Student: The target is a NUDIX domain-containing protein from Bacillaceae: MKERSILQNPLVIQKSIHSPTANARCIPLADFIFKKRFGIEKNEGYKTNKRLAVRGILFQEGKILMVKSNLGDYKLPGGGVDDGEEDKEALIREIQEETGFRNCQVRQFAGEIVESHLDIYDPEATFEMTSRYYFCEWWGEKGGQQLDPYEEDQDFTPVWISVEKALAQNGKILGQTKKNTWIERENYVLDQLLNNVQTS

The starting nanobody, numbered sequentially, is: QVQLQESGGGLVQPGGSLRLSCAASGSIFDLFSMGWYRQTPGNQRELVATINPVDDTNYADSLKGRFTISRENAENTVYLQMNSLKPEDTAIYYCKYSPPGYGDRIISYWGQGTQVTVSS

Predicted structure:
């Protein structure tokens, strides 16, 4: 089997619209695609409650745009795709709502992660989240957040942070648990980004 | 199921102190944050303080260092030490227990609230 996309196609970080002096690296996006599954794979006897989410990878001046939650973890901005919405529409909306960054452009598809667990609200079902990741660019104005009730409950706060620092913080929090979490999902993505940025 | 037992509220004079506690029990998650919120009549609950799984704390700016949140790890209990209390601190104080929001669903638990009254 060939691992062409990992070894030959580093991530491309677009030139900053605020400053060209950052230590950003240019990474070809064409063949970089990740795919991963976390959590329980089984349960032929259970129904599956499914949700689709989109998440944005946006670099500027050597830092990545993330959202910090009240658990102390860093997440890539994004959220659920509404009925009748395309992935790009949903992602532009979610980035604006969660971070206030307007006029983001959705670029290359970066990958997909599926995670599943027993459904907390439906005792004989699994819950399955599919997260689709896209590289994004931003130029324009920043407004205020428009958080939904979940995001307010978790005190979502937008930050620019290095991939290394976000990965380290999420790792500290993962050290407090014996179970897979969405934090492990995000750290998988951050680790993919870190390895490819460093090799280009 | 997670149950929360709040205590420590009451009547206190301005300038006094109170210590609230909130013990979580039942089906405790490996990873969670806890916090305190307060509510006055006719207003939404507002953040007072939170503590995350690695003991980072966060406070409402308006409290100006008068309140301190802390956690007793062995007992799944958080405390709110409230010093230099003022009449405007009069509110119902709610404990919040926030396990991971797997799948972006709200699964936080709230206590029933404990009244704090600061009288002149």
């Amino acid at each position: 089997m060939k691992e062409r996309s990992i070894l030959q196609n580093p991530l491309v970080i677009q030139k900053s619209i605020h400053s060209p002096t950052a230590n950003a690296r240019c990474i070809p996006l064409a063949d970089f695609i990740f795919k991963k599954r976390f959590g329980i794979e089984k349960n032929e006897g259970y129904k599956t409650n499914k949700r689709l989410a989109v998440r944005g990878i946006l670099f500027q001046e050597g830092k990545i745009l993330m959202v910090k939650s009240n658990l102390g973890d860093y997440k890539l901005p994004g959220g659920g795709v509404d009925d009748g919405e395309e992935d790009k529409e949903a992602l532009i909306r979610e980035i604006q709502e969660e971070t206030g960054f307007r006029n983001c452009q959705v670029r290359q598809f970066a990958g997909e992660i599926v995670e599943s667990h027993l459904d907390i609200y439906d005792p004989e079902a699994t819950f399955e989240m599919t997260s689709r990741y896209y590289f994004c660019e931003w130029w324009g104005e920043k407004g205020g957040q428009q958080l939904d009730p979940y995001e307010e409950d978790q005190d979502f706060t937008p930050v620019w942070i290095s991939v290394e620092k976000a990965l380290a913080q999420n790792g500290k929090i993962l050290g407090q648990t014996k179970k897979n979490t969405w934090i492990e999902r995000e750290n998988y993505v951050l680790d993919q980004l870190l390895n490819n940025v460093q090799t280009s | 199921q997670v149950q929360l037992q709040e205590s420590g509220g009451g009547l206190v004079q301005p300038g006094g102190s109170l210590r609230l506690s909130c013990a979580a029990s039942g089906s405790i998650f490996d990873l969670f944050s806890m916090g305190w919120y307060r509510q006055t009549p006719g207003n939404q609950r507002e953040l007072v303080a939170t503590i995350n799984p690695v003991d980072d704390t966060n406070y409402a700016d308006s409290l100006k260092g008068r309140f301190t949140i802390s956690r007793e790890n062995a007992e799944n209990t958080v405390y709110l030490q409230m010093n230099s209390l003022k009449p405007e601190d009069t509110a119902i104080y709610y404990c919040k227990y926030s396990p991971p929001g797997y799948g972006d669903r709200i699964i936080s638990y709230w206590g029933q609230g404990t009244q704090v009254t600061v009288s002149s």

Tutor: Every structure and effect here is computed rather than measured.

Student: What does N52R in the binder's CDR2 do to binding?

Tutor: Predicted binding becomes much weaker. N52 rests against the target's L71, whereas the mutant has no reliable placement. A long, charged arginine probably fits poorly beside that leucine.

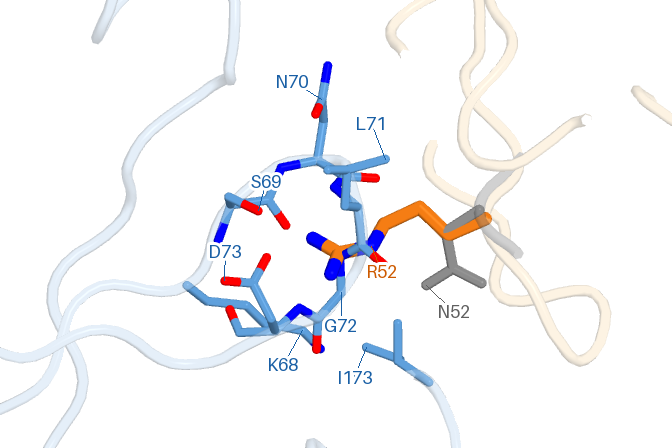
N52R overlaid on the baseline pose near L71, with the old side chain gray, the new one orange and target residues blue. Throughout, dashed lines are the polar contacts of just the one model drawn; the description keeps to bonds found in a majority of the models.

Student: Is D56N with G103N an upgrade?

Tutor: No, it's a large predicted downgrade, with no dependable pose. D56 in CDR2 hydrogen-bonds to target Q169, and G103 in CDR3 grazes target R51 and M129. Either losing the charge or replacing the flexible glycine could be responsible.

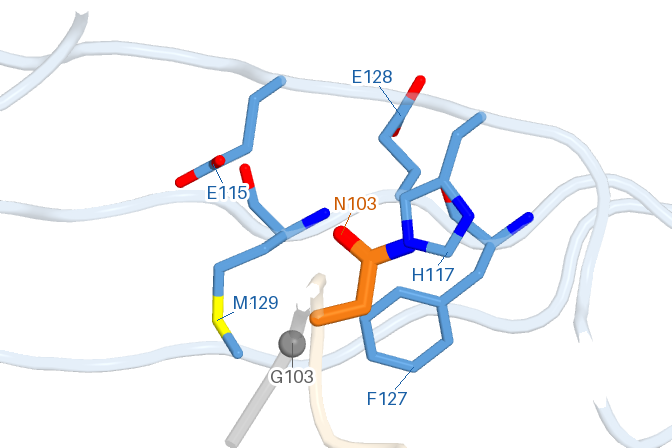
G103N overlaid on the baseline pose near target H117, F127 and M129.

Student: How does I107F in CDR3 affect the bound state?

Tutor: The modelled complex is stabilised. Isoleucine lies against target Y121, but phenylalanine meets P149, Y150 and D153, plausibly because its flat ring suits proline and tyrosine surfaces. Binder I106 shifts from P149 and Y150 to I120, and binder S108 adds a backbone hydrogen bond to D153. This mutant becomes the baseline.

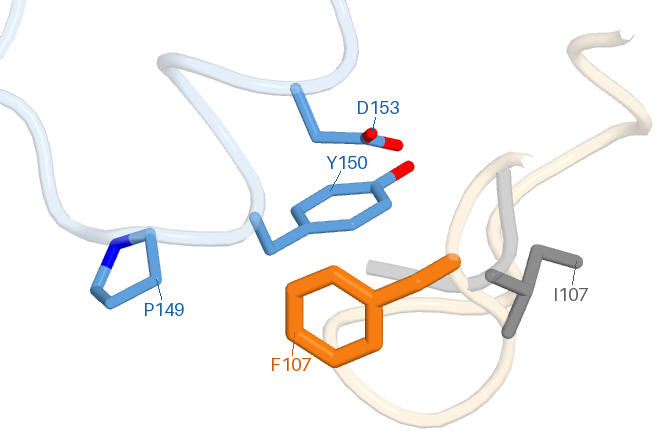
I107F by target P149, Y150 and D153, with the old binder overlaid on the new pose.

Student: Should S108N be avoided?

Tutor: Yes, predicted binding drops sharply. This CDR3 serine hydrogen-bonds to target D153 through both side chain and backbone. Asparagine gives no trustworthy pose, perhaps because its longer amide cannot match that geometry.

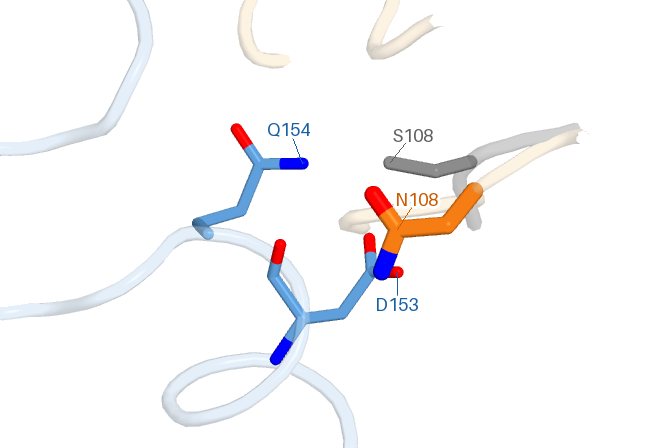
S108N overlaid on the baseline pose near target D153 and Q154.

Student: What follows from L31R in CDR1?

Tutor: Binding is predicted to weaken greatly. Leucine nestles against target I173 and Q176, while the mutant's placement is uncertain. That patch seems to prefer a compact hydrophobic partner.

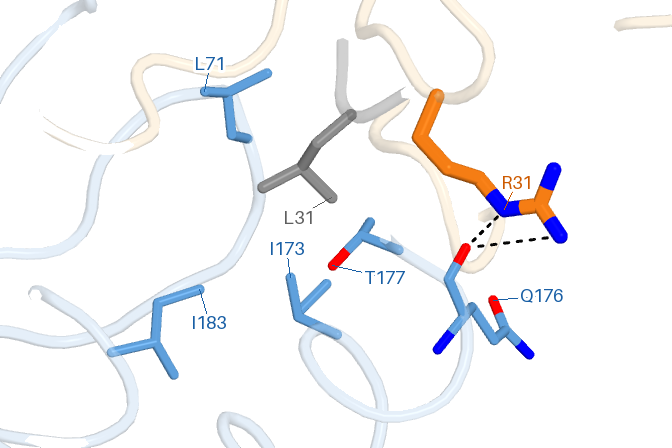
L31R near target I173, Q176 and T177.

Student: Does S108K improve on the baseline?

Tutor: No, it's a steep predicted downgrade, without a credible pose. Lysine could in principle pair with target D153, but as with asparagine, the serine's short reach may be what is missing.

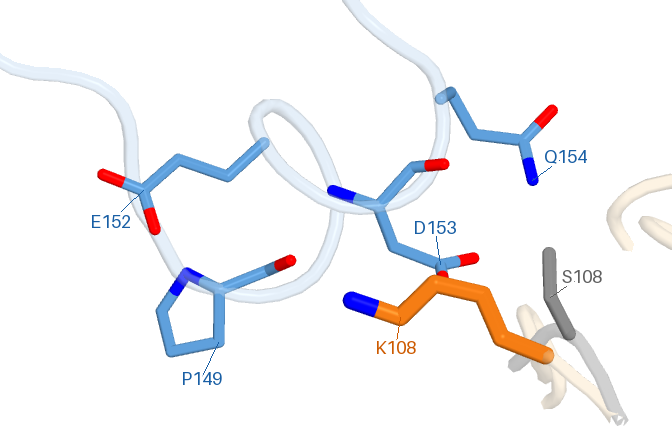
S108K overlaid on the baseline pose near target E152, D153 and Q154.

Student: How would you characterise L31M with K96H?

Tutor: The modelled complex is heavily destabilised, and its arrangement unclear. Methionine changes the shape facing target I173 and Q176. In CDR3, K96 forms a salt bridge and hydrogen bond with target D153, which a shorter, mostly neutral histidine would struggle to keep. The effects cannot be separated.

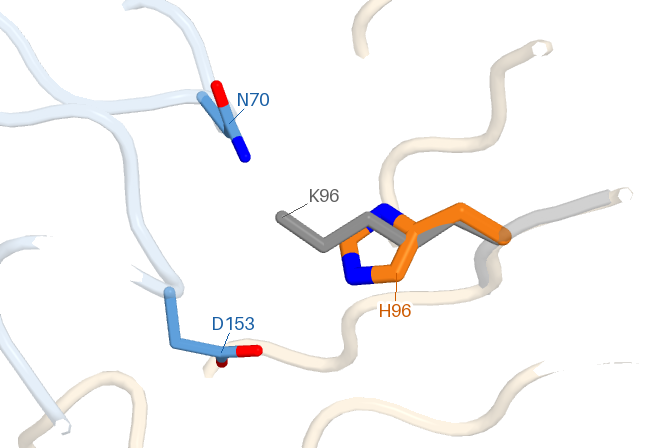
K96H overlaid on the baseline pose near target N70 and D153.

Student: Should I avoid L31R with S33G?

Tutor: Yes, expected binding plunges, and no pose is convincing. S33 in CDR1 only brushes target N70 and L71. L31R alone already fares badly, so we learn only that glycine doesn't rescue it.

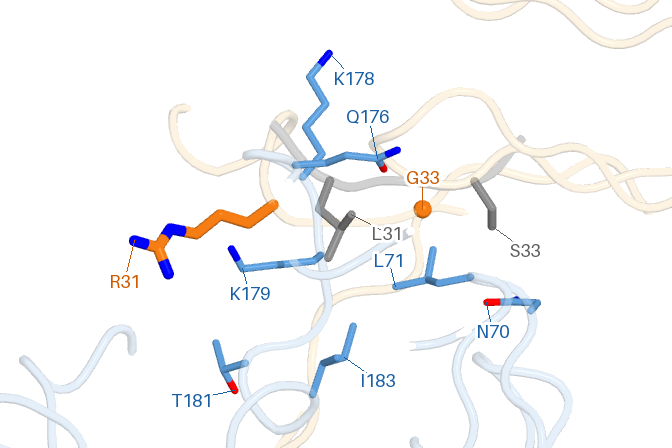
L31R and S33G near target N70, L71 and Q176.

Student: What consequence does F107Y have?

Tutor: Predicted binding becomes far weaker. The ring stays on target P149 and Y150 but leaves D153, and a backbone hydrogen bond to Y150 passes from binder G103 to G101. The added hydroxyl may be awkward to accommodate, though these small shifts hardly explain such a loss.

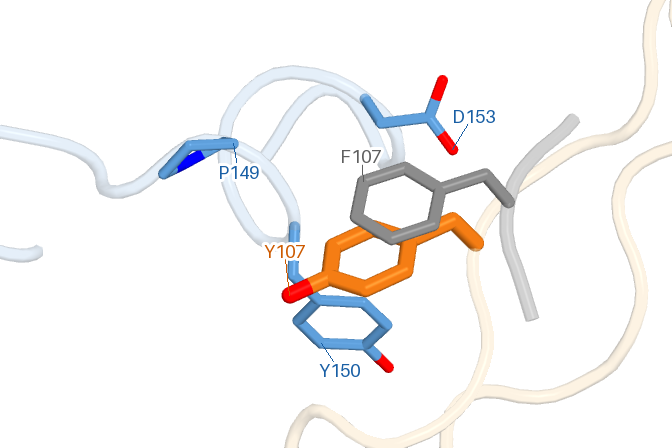
F107Y beside target P149, Y150 and D153.

Student: Is R105W in CDR3 a step up?

Tutor: No, it's a major predicted downgrade, with no settled pose. R105 makes a salt bridge with target D119, lies against Y121 and forms a backbone hydrogen bond with it. Tryptophan's missing charge or rigid bulk could be the trouble.

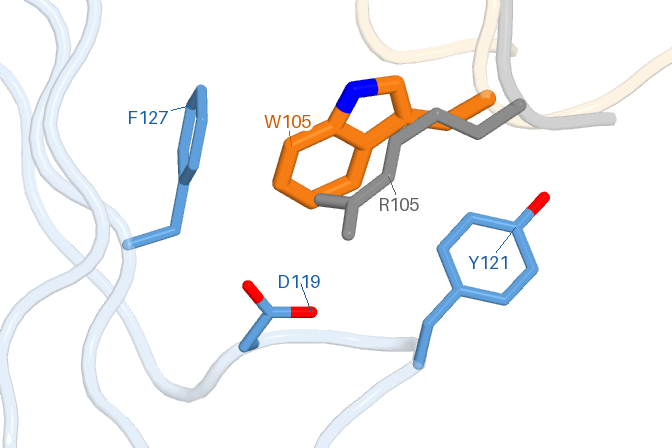
R105W near target D119, Y121 and F127.

Student: What does D56A do to the bound state?

Tutor: It is strongly destabilised in the prediction, and cannot be placed reliably. Alanine cannot make the hydrogen bond to target Q169. Alongside the earlier mutant containing D56N, this suggests the carboxylate matters.

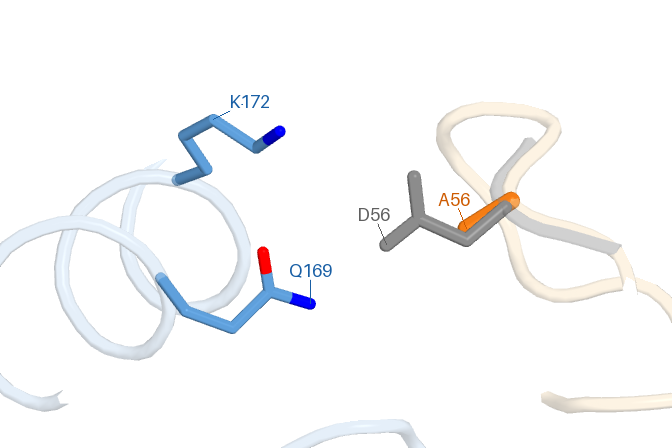
D56A overlaid on the baseline pose near target Q169 and K172.

Student: Is P99Q in CDR3 one to avoid?

Tutor: No, it boosts predicted binding. Proline skims target L71 and Q154, and glutamine only L71, so the benefit is probably indirect: removing proline's constraint may let the loop resettle. Binder F29 gains contact with target K179 and binder P100 with T181, while binder D30 hydrogen-bonds to K178's backbone. Binder G103 and D104 lose contacts with Y150, and R105 loses its bridge to D119. The baseline now carries I107F and P99Q.

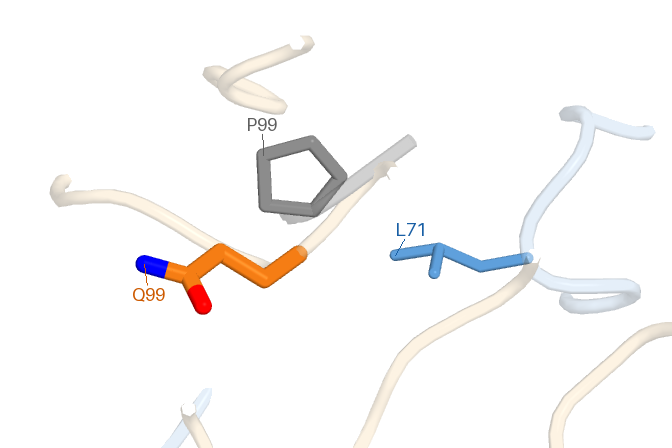
P99Q beside target L71.

Student: How does D30R in CDR1 change binding?

Tutor: It is expected to become much weaker, and the pose is unresolved. D30 hydrogen-bonds to target T177 and the K178 backbone. Arginine presumably forfeits those bonds while bringing positive charge toward K178 and K179.

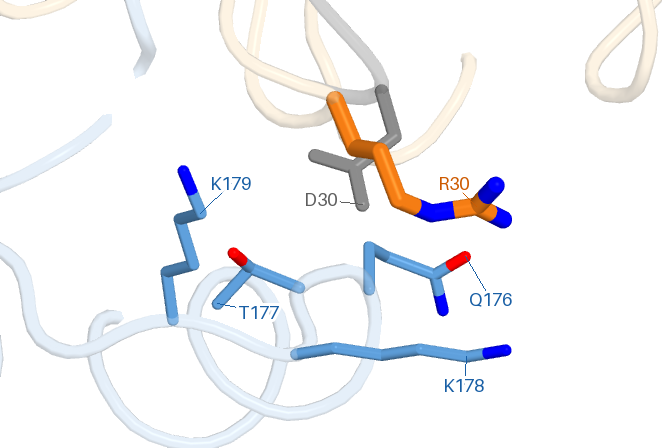
D30R near target T177, K178 and K179.

Student: Is I106T in CDR3 an upgrade?

Tutor: No, it's a sideways move in the prediction. In this baseline, isoleucine touches target L71, Q154 and W182, with a backbone hydrogen bond to Y150. Threonine keeps L71 and Q154 but trades the rest for a hydrogen bond to D153, apparently an even exchange. I106 stays.

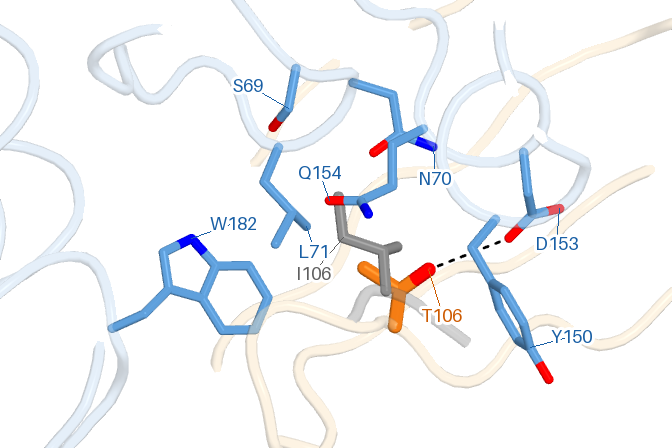
I106T among target L71, Y150, D153, Q154 and W182.

Student: What impact do S33V and Y102R have together?

Tutor: The modelled bound state is stabilised. Valine gives up serine's hydrogen bond to the target's N70 backbone but packs against N70 and L71. In CDR3, tyrosine contacts target H117 and I120, whereas arginine lies along I120, Y121 and F127 and restores a salt bridge to D119. Binder G103 gains a backbone hydrogen bond to H117, while S98 and P100 shed some contacts. Hydrophobic fit and charge pairing may both help, but neither edit is isolated. Both join the baseline.

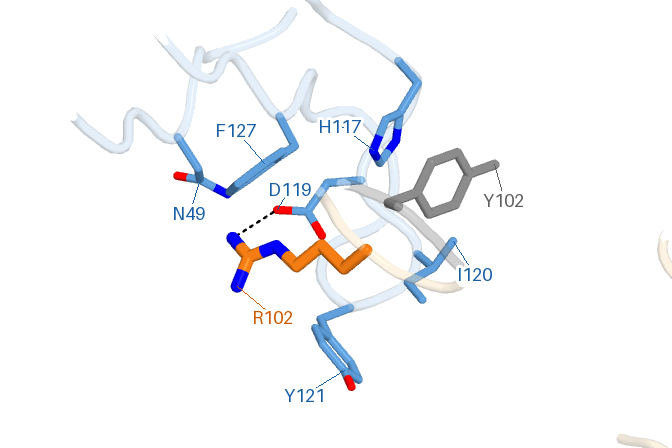
Y102R near target H117, D119, I120, Y121 and F127.

Student: Should L31N be avoided?

Tutor: Yes, predicted binding falls steeply, leaving no clear pose. Leucine now sits against target I173, Q176 and T177. Asparagine is similar in size but polar, suggesting that hydrophobic character matters here.

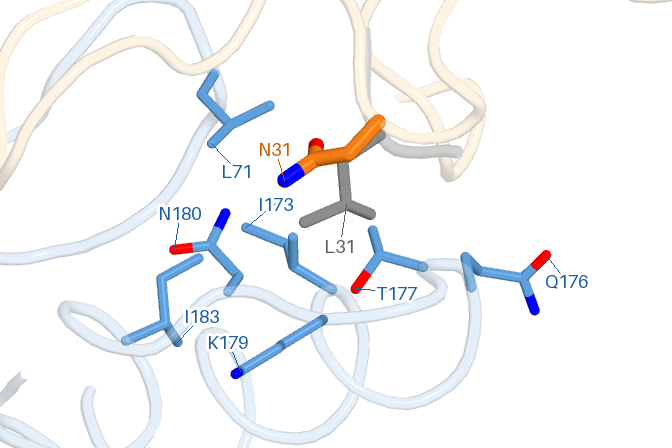
L31N near target I173, Q176 and T177.

Student: Which design is best overall?

Tutor: The one carrying S33V, P99Q, Y102R and I107F. It is predicted to bind far better than the start, with moderate confidence in the interface: QVQLQESGGGLVQPGGSLRLSCAASGSIFDLFVMGWYRQTPGNQRELVATINPVDDTNYADSLKGRFTISRENAENTVYLQMNSLKPEDTAIYYCKYSQPGRGDRIFSYWGQGTQVTVSS

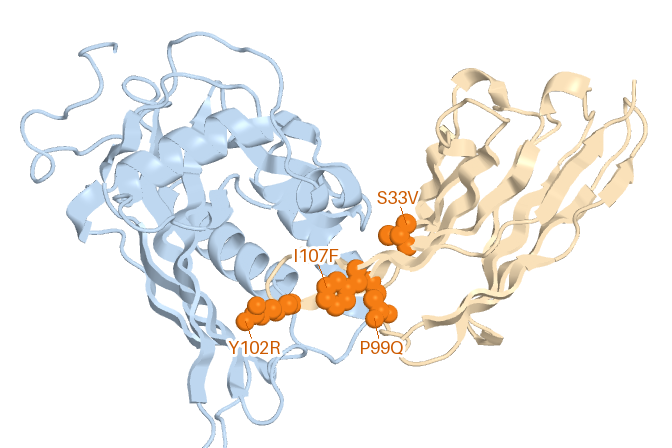
The final complex, with the target pale blue, the binder pale orange and side chains that differ from the start as orange spheres.

Student: So what does this target want from a binder?

Tutor: The predictions favor hydrophobic packing flanked by well-placed polar groups. In CDR1 and CDR2, that means leucine at 31 against target I173, aspartates at 30 and 56 for T177 and Q169, and compact residues at 33 and 52 beside L71.

In CDR3, they favor K96 and the small S108 at target D153, phenylalanine at 107, which ends up against I120 and Y121, and glutamine over proline at 99. Arginine at 102, tested only with V33, pairs with D119. Binder D104 bridges to target R55 and K75 but is never varied, and position 106 accepts isoleucine or threonine.

They disfavor arginine at 30, 31 or 52, asparagine at 31, alanine at 56, tryptophan at 105, tyrosine at 107, and asparagine or lysine at 108.